# Nanobody variants against the ATP synthase epsilon chain

The target was the ATP synthase epsilon chain.

Target sequence: MAESFNFELVSPERLLVSEKVTEVVIPATEGEMTVMANHAPTMTTIKPGVVAVKTAAGKTERYAVFGGFADILPSGCTLLAESAVHVDELDPTVLENRIEAARAELEGAGDEKKTRLEQFIAELTKLGEIVIPA

Starting nanobody, numbered sequentially along the chain: QWQLVESGGGLVQAGGSLRLSCTASGFKSGFDYMGWYRQTAGNEREWVAWINPTGATVYADSVKGRFTISRDNAKNTVYLQMNSLKPEDTAVYYCAAIVYDEETGEYDYYWGQGTPVTVSS

Backbone model:
Amino acid sequence: MAESFNFELVSPERLLVSEKVTEVVIPATEGEMTVMANHAPTMTTIKPGVVAVKTAAGKTERYAVFGGFADILPSGCTLLAESAVHVDELDPTVLENRIEAARAELEGAGDEKKTRLEQFIAELTKLGEIVIPA
Amino acid sequence: QWQLVESGGGLVQAGGSLRLSCTASGFKSGFDYMGWYRQTAGNEREWVAWINPTGATVYADSVKGRFTISRDNAKNTVYLQMNSLKPEDTAVYYCAAIVYDEETGEYDYYWGQGTPVTVSS
């Protein structure tokens, strides 16, 4: 039996999720990461992408996140997201606006920030392909 | 060499206030995220508050409405204003920072040494 642990997904606007889960898959910047109970303490940043959660009740929920970081402990995992929404509630115009804002920032960026902004735009574009049906 | 230096901790009566600060020096770039954690003996570290580069903030439920995080990007300093303190806020408070390294394309994570806060009843 998979052991449960506490999971929180928090954004500046609200606490989106607080419940017991058996697994969380996060889009960490170094690659997809699966978190289960008793995971070693880890902190990692999150790129735009989908967080998949298996609740203790056996349901899978998916959330779109737009950057942030994860604080992972043996007893719990907290995702501190810049913005997050259940994938079924994602407004495509919000995603488009974020891409346009990043492109505008890119025009004024020095070489140091340019690569990071280009990667951010690429990840937002990939997120749109994943969560917004044609 | 880099440093994260916390200050402002101490002993305070319940209902009182403290202001913590954490100043970063020796880093080449600004921080993407800065924040505070706290830890009591024998327990896991608990996040308290985080602030991103544009000033958006998140708070743990246990401190929401009582604590305020802010930052001064020019000084690479983050502050935690703690009001209406309770005995359960007693902990060692740690500053944390996350910096993107443009040369490696990776994020680096930094922790301060902690500043103890005791709230007496």
């Amino acid at each position: 039996m998979a052991e449960s642990f506490n999971f929180e997904l928090v954004s500046p606007e609200r606490l989106l999720v607080s419940e017991k889960v058996t697994e969380v898959v996060i889009p960490a910047t170094e690659g997809e990461m699966t978190v289960m109970a008793n995971h070693a303490p880890t902190m990692t940043t999150i790129k735009p992408g989908v967080v998949a959660v298996k609740t203790a009740a056996g349901k899978t929920e998916r959330y779109a996140v737009f950057g942030g970081f994860a604080d992972i402990l043996p007893s719990g995992c907290t995702l501190l997201a810049e913005s997050a929404v259940h994938v079924d509630e994602l407004d495509p115009t919000v995603l488009e606006n974020r891409i346009e804002a990043a492109r505008a920032e890119l025009e004024g960026a020095g070489d140091e920030k340019k690569t990071r902004l280009e990667q951010f735009i690429a990840e937002l574009t990939k997120l749109g392909e994943i969560v917004i049906p044609a | 060499q880099w440093q994260l230096v916390e200050s402002g901790g101490g002993l305070v009566q319940a209902g009182g206030s403290l202001r913590l600060s954490c100043t970063a020096s020796g880093f080449k770039s600004g921080f993407d995220y800065m924040g505070w954690y706290r830890q009591t003996a024998g327990n896991e570290r608990e996040w308290v508050a985080w602030i991103n580069p544009t000033g958006a903030t998140v708070y743990a439920d246990s401190v929401k409405g009582r604590f305020t995080i802010s930052r001064d990007n020019a000084k690479n300093t983050v502050y935690l204003q703690m009001n209406s303190l309770k005995p359960e806020d007693t902990a060692v408070y740690y500053c944390a920072a996350i910096v993107y390294d443009e040369e490696t394309g990776e994020y680096d994570y930094y922790w301060g040494q902690g500043t103890p806060v005791t709230v007496s009843s």

All structures and binding outcomes here are predictions from modeled complexes, and none was measured.

## CDR2 and the contacts with the target's helical residues

With T57->V in place, the binder was predicted to outbind the starting design by a wide margin. This CDR2 residue only grazed target P12, before and after its hydroxyl became a methyl group. Elsewhere, binder R45 came to rest against target L73, and binder N52 gained a hydrogen bond to target E82. The benefit may have been indirect, since the local contact hardly explained it. The variant became the current lead.

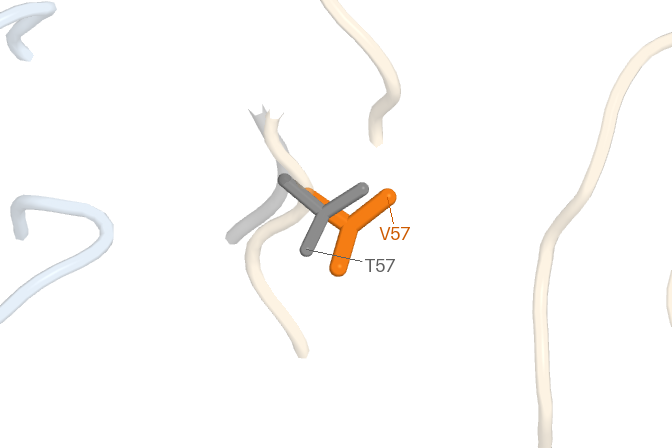
T57->V, with the old side chain gray and the new one orange; target residues, blue in close-ups, were too distant to be drawn here. Throughout, dashed lines are the polar contacts of just the one model drawn; the text counts only contacts that most of the models share.

As for D32->E in CDR1 with E102->D in CDR3, the binder ended up far worse in predicted binding. Binder D32 had formed a salt bridge with target R116, while binder E102 had lain against the like-charged target E112. Both substitutions kept the charge and changed the reach, but the variant could not be placed reliably, and neither could be singled out.

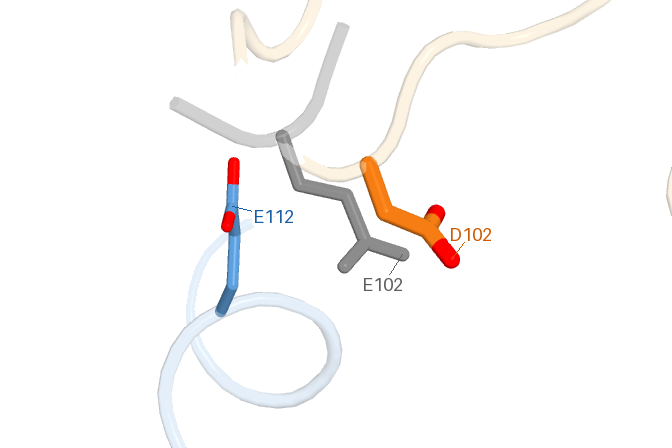
E102->D beside target E112.

Y100->F with Y109->F, both in CDR3, was a large loss for predicted binding. Binder Y100 had leaned on target R116, and binder Y109 had covered target M43 and T44 while hydrogen bonding to the backbone of target T45. Removing the two hydroxyls left no trustworthy pose, suggesting that at least one mattered.

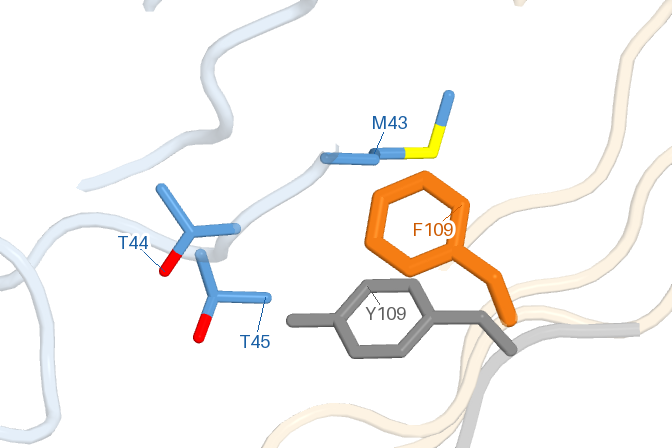
Y109->F laid onto the earlier design's pose, with target M43, T44 and T45.

With E102->N alone, the modeled binder fell far short of the current lead. An amide should have relieved the repulsion from target E112, yet no dependable complex emerged. Removing the charge was apparently not enough.

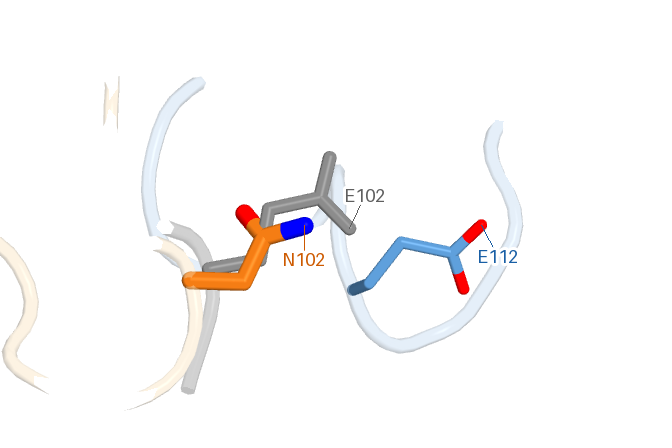
E102->N laid onto the earlier design's pose, with target E112.

## The loops over the target's strands

As for Y33->F in CDR1, predicted binding came out much worse. In the current lead, the ring lay against target G68, F69 and E82, with a hydrogen bond to E82. Phenylalanine cannot make that bond, which may be why its binding mode was left uncertain.

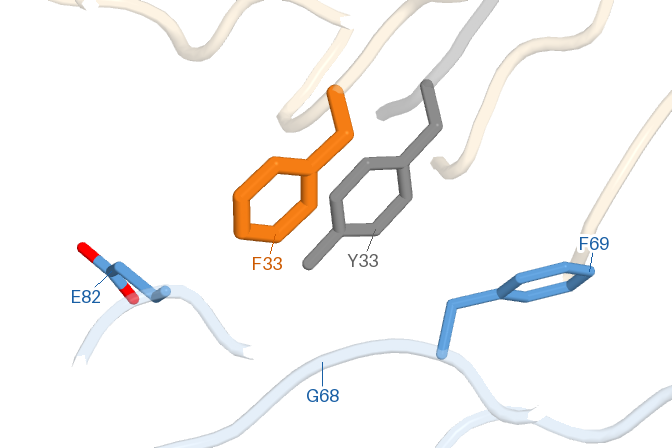
Y33->F with target G68, F69 and E82.

I98->V in CDR3 was a loss for computed binding. Isoleucine had touched target F69, whereas valine met target L80 in a different pose of the binder. The extra carbon may have helped seat the loop, though the shifted pose made a purely local reading unsafe.

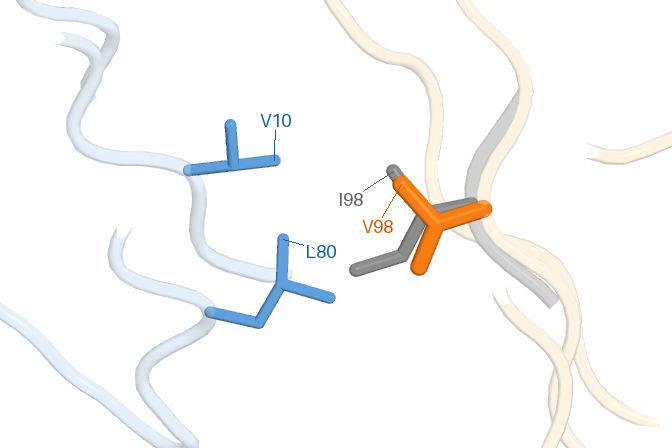
I98->V with target V10 and L80, the old binder laid onto the new pose.

With Y107->N and Y109->R in CDR3, the binder was predicted to roughly match the current lead. Binder Y107 had contacted target T29 and T45 and hydrogen bonded to target R116; asparagine instead bonded to target T29, E30, T44 and T45. Binder R109 formed a salt bridge with target E30 and a backbone hydrogen bond to target M43, replacing the tyrosine's bond to T45. Binder Y33, Y100 and E102 lost their packing against target E82, R116 and E112, respectively. The new polar network seemed to offset the losses, but the pair was not carried forward.

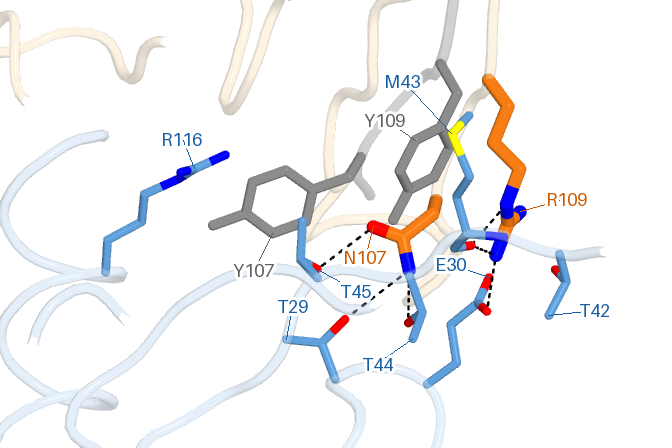
Y107->N and Y109->R with target T29, E30, M43, T44, T45 and R116.

As for Y107->F, the binder fared far worse in the prediction. The ring that had met target T29 and T45 remained, but the hydroxyl available to target R116 was gone, and no convincing pose was found. Together with the previous step, this suggested a need for a hydrogen-bonding group here.

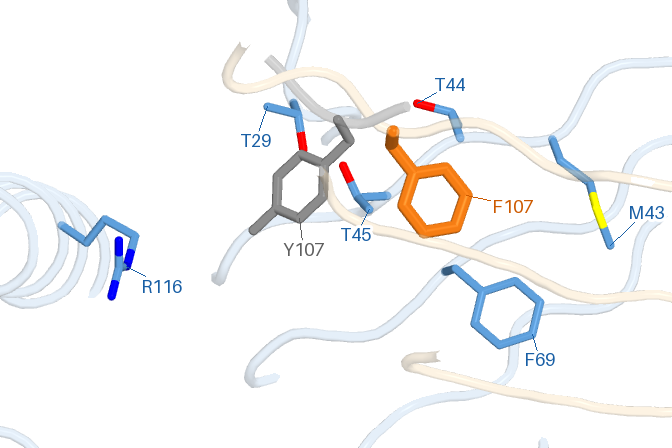
Y107->F among target residues including T29, T45 and R116.

V58->Y in CDR2 was a heavy loss for predicted binding. Valine had nestled against target V10, S11, P12 and L80. Tyrosine may have suited this largely nonpolar patch poorly in shape or polarity, but without a reliable complex the cause stayed open.

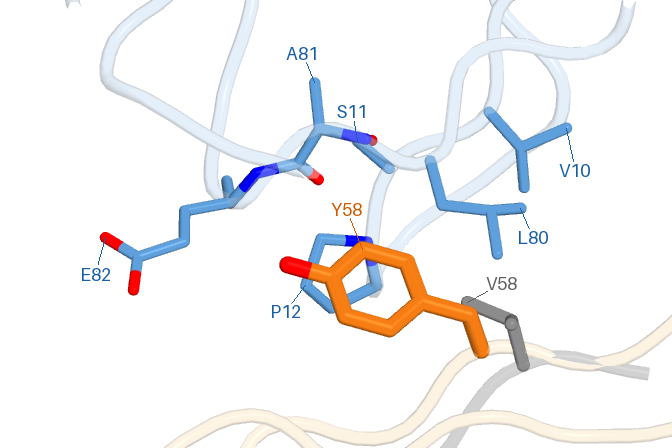
V58->Y with target V10, S11, P12, L80, A81 and E82.

## Around target P12, E112 and E82

With V57->L and E102->L in place, the binder was expected to outbind the current lead. Binder L57 still only brushed target P12, while binder L102 kept the contact with target E112 without the like charge. Given the asparagine result, nonpolar packing may have counted for more than neutrality, although neither substitution was tested alone. Binder Y33 gained a hydrogen bond to the backbone of target G68, while binder W50 lost contact with target M43 and L80, and binder N52 lost its bond to target E82. Both leucines were carried forward in the current lead.

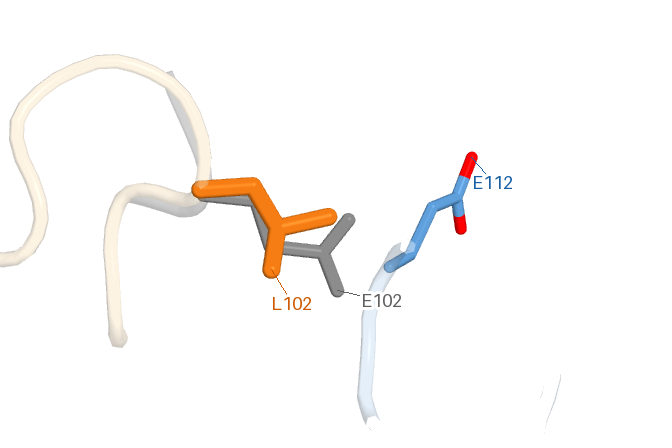
E102->L beside target E112.

As for Y33->F on this new background, the binder ended up with weaker predicted binding. This time the ring could be placed, still against target G68 and F69, but the hydrogen bonds to the G68 backbone and target E82 were gone. That pointed more directly to the hydroxyl as the useful feature.

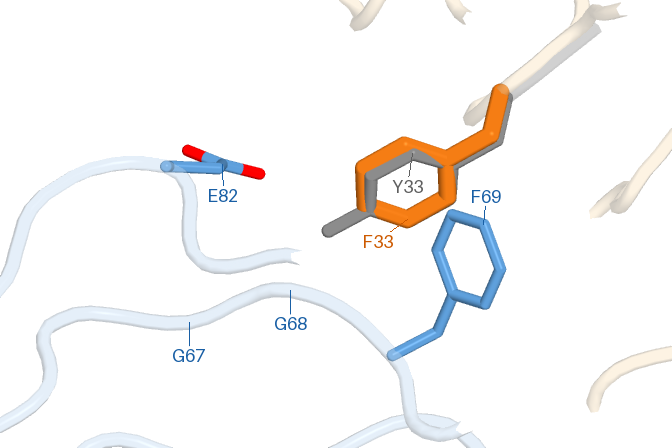
Y33->F with target G67, G68, F69 and E82.

## The CDR3 tyrosines

Y100->W was about neutral for modeled binding. Either ring lay against target R116, as aromatic faces often do with arginine, and the larger one offered no evident advantage. The current lead kept its tyrosine.

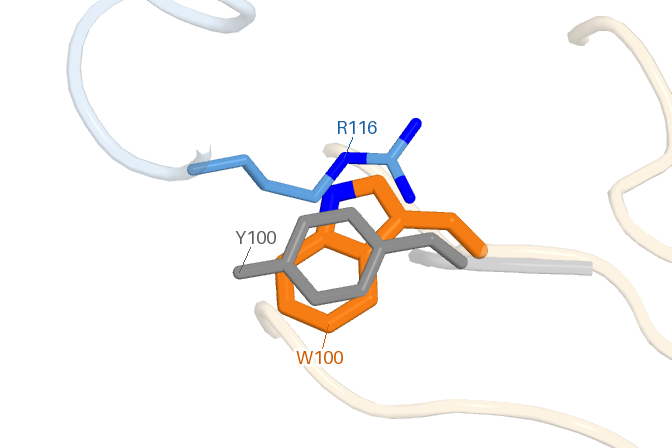
Y100->W beside target R116.

With Y109->L in place, the binder was predicted to underperform the current lead badly. Tyrosine had spanned target M43, T44 and T45 and bonded to the T45 backbone; leucine reached only M43. Arginine, tolerated in the earlier pair, had also bonded to this strand's backbone, so a long side chain with a polar tip seemed to matter.

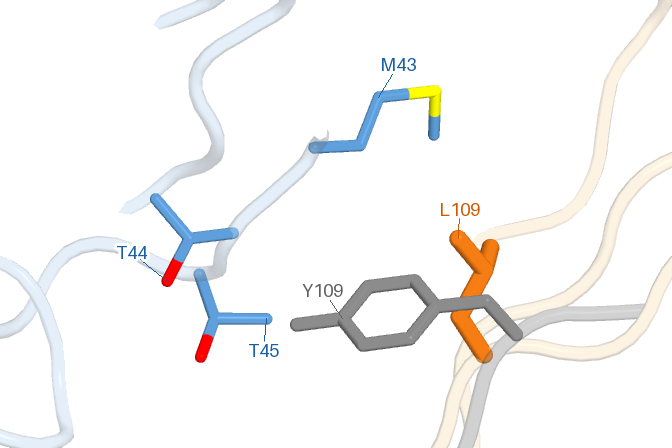
Y109->L with target M43, T44 and T45.

As for Y107->I, computed binding dropped sharply. Tyrosine had rested on target T45, and the isoleucine variant had no well-defined pose. This fitted a preference for a polar group, though binder Y107 showed no hydrogen bond in the current lead, so its contacts did not fully explain the loss.

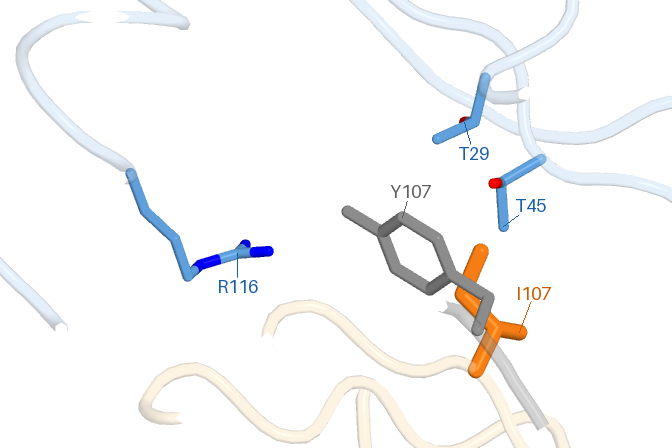
Y107->I with target T29, T45 and R116.

## The CDR2 patch and the CDR1 salt bridge

V58->W was a gain for predicted binding. Valine by then touched only target P12 and L80. Tryptophan extended across target V10, S11, P12, L80, A81 and E82 and hydrogen bonded to the A81 backbone, while binder W50 regained target M43 and L80. Since tyrosine had fared poorly, albeit on an earlier background, the indole's shape and NH probably mattered more than bulk. This variant became the current lead.

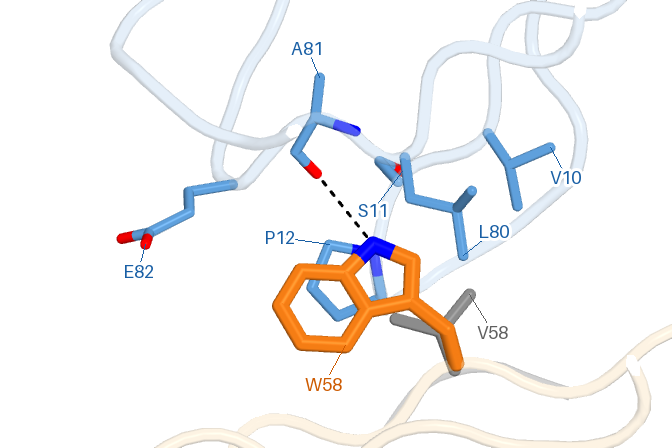
V58->W with target V10, S11, P12, L80, A81 and E82.

With D32->A in place, the modeled binder fell far behind the current lead. The salt bridge to target R116 disappeared, and alanine made no lasting contact in its place. The charge pair therefore looked like an important anchor for CDR1.

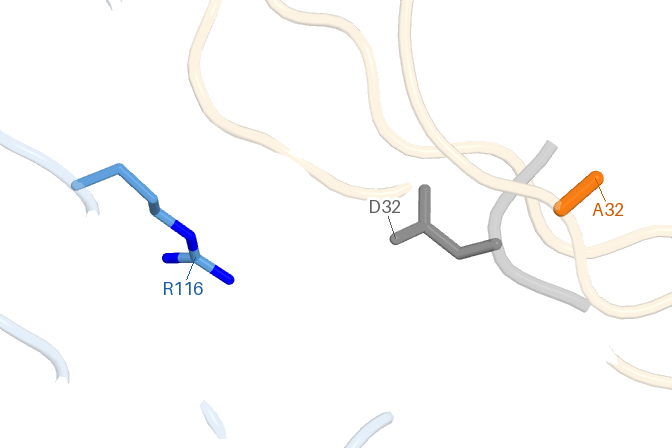
D32->A with target R116.

As for L57->T with W58->I, the binder ended up much weaker in the prediction. Binder T57 lost even the glancing contact with target P12. Binder I58 kept target V10, S11 and P12 but gave up L80, A81 and E82, including the backbone hydrogen bond. Binder Y33 and E44 also lost their bonds to the backbone of target G68 and S75. Earlier steps suggested that both substitutions contributed, but their shares could not be separated.

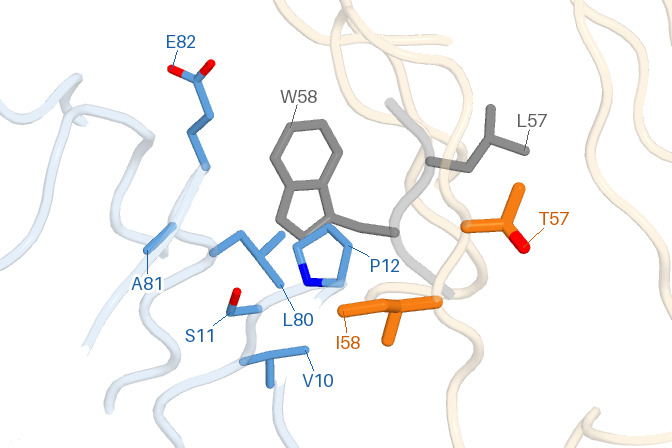
W58->I and L57->T with target V10, S11, P12, L80, A81 and E82.

## The base of CDR3

I98->N was a loss for expected binding. Isoleucine had sat against target M43 and F69, and asparagine traded that packing for a hydrogen bond to target T45. New bonds from binder N52 to target E82 and binder Y109 to target T45 apparently did not compensate, and binder Y33 lost its bond to target G68. As with valine, the result suggested that this site needed enough hydrophobic bulk.

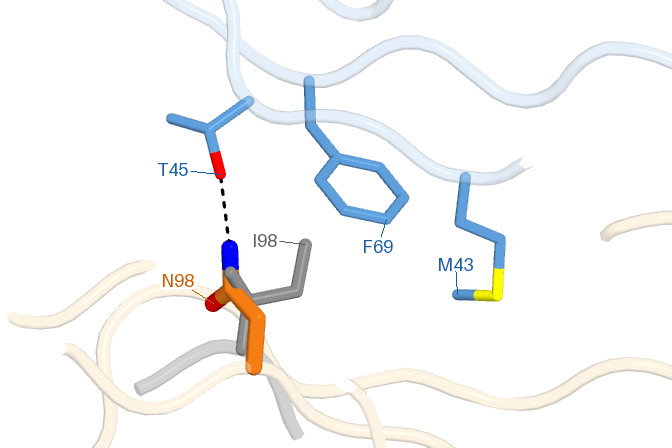
I98->N with target M43, T45 and F69.

## The whole interface

The best design in the series carried T57->L, V58->W and E102->L, and was predicted to bind far better than the start, with a confidently modeled interface.

Its sequence: QWQLVESGGGLVQAGGSLRLSCTASGFKSGFDYMGWYRQTAGNEREWVAWINPTGALWYADSVKGRFTISRDNAKNTVYLQMNSLKPEDTAVYYCAAIVYDLETGEYDYYWGQGTPVTVSS

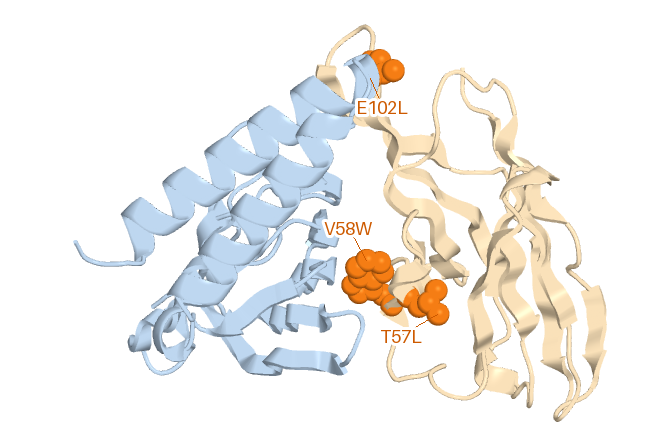
The final complex, with the target pale blue, the binder pale orange and the side chains that differ from the start as orange spheres.

The predictions favored a binder that covered the target's nonpolar strand surface at V10, M43, F69 and L80, using binder W47, W50, W58, I98 and W111. Beside these, framework Y37 and R45 engaged target D71, and framework E44 bonded to target S75, although no framework position was varied. Large side chains that also hydrogen bonded to the target's backbone did well: binder Y33 to G68, W58 to A81 and Y109 to T45. At the target's helical residues, the models favored binder D32 paired with R116 and accepted either tyrosine or tryptophan at binder position 100. They also favored a nonpolar residue at binder position 57, with leucines at 57 and 102 supported only as a pair.

In the binder, the predictions argued against removing the hydroxyl of Y33 or Y107, putting aliphatic residues at 107 or 109, making I98 smaller or polar, or dropping the charge of D32. Tyrosine at 58 and asparagine at 102 were also disfavored, so neither added bulk nor charge removal was sufficient in itself.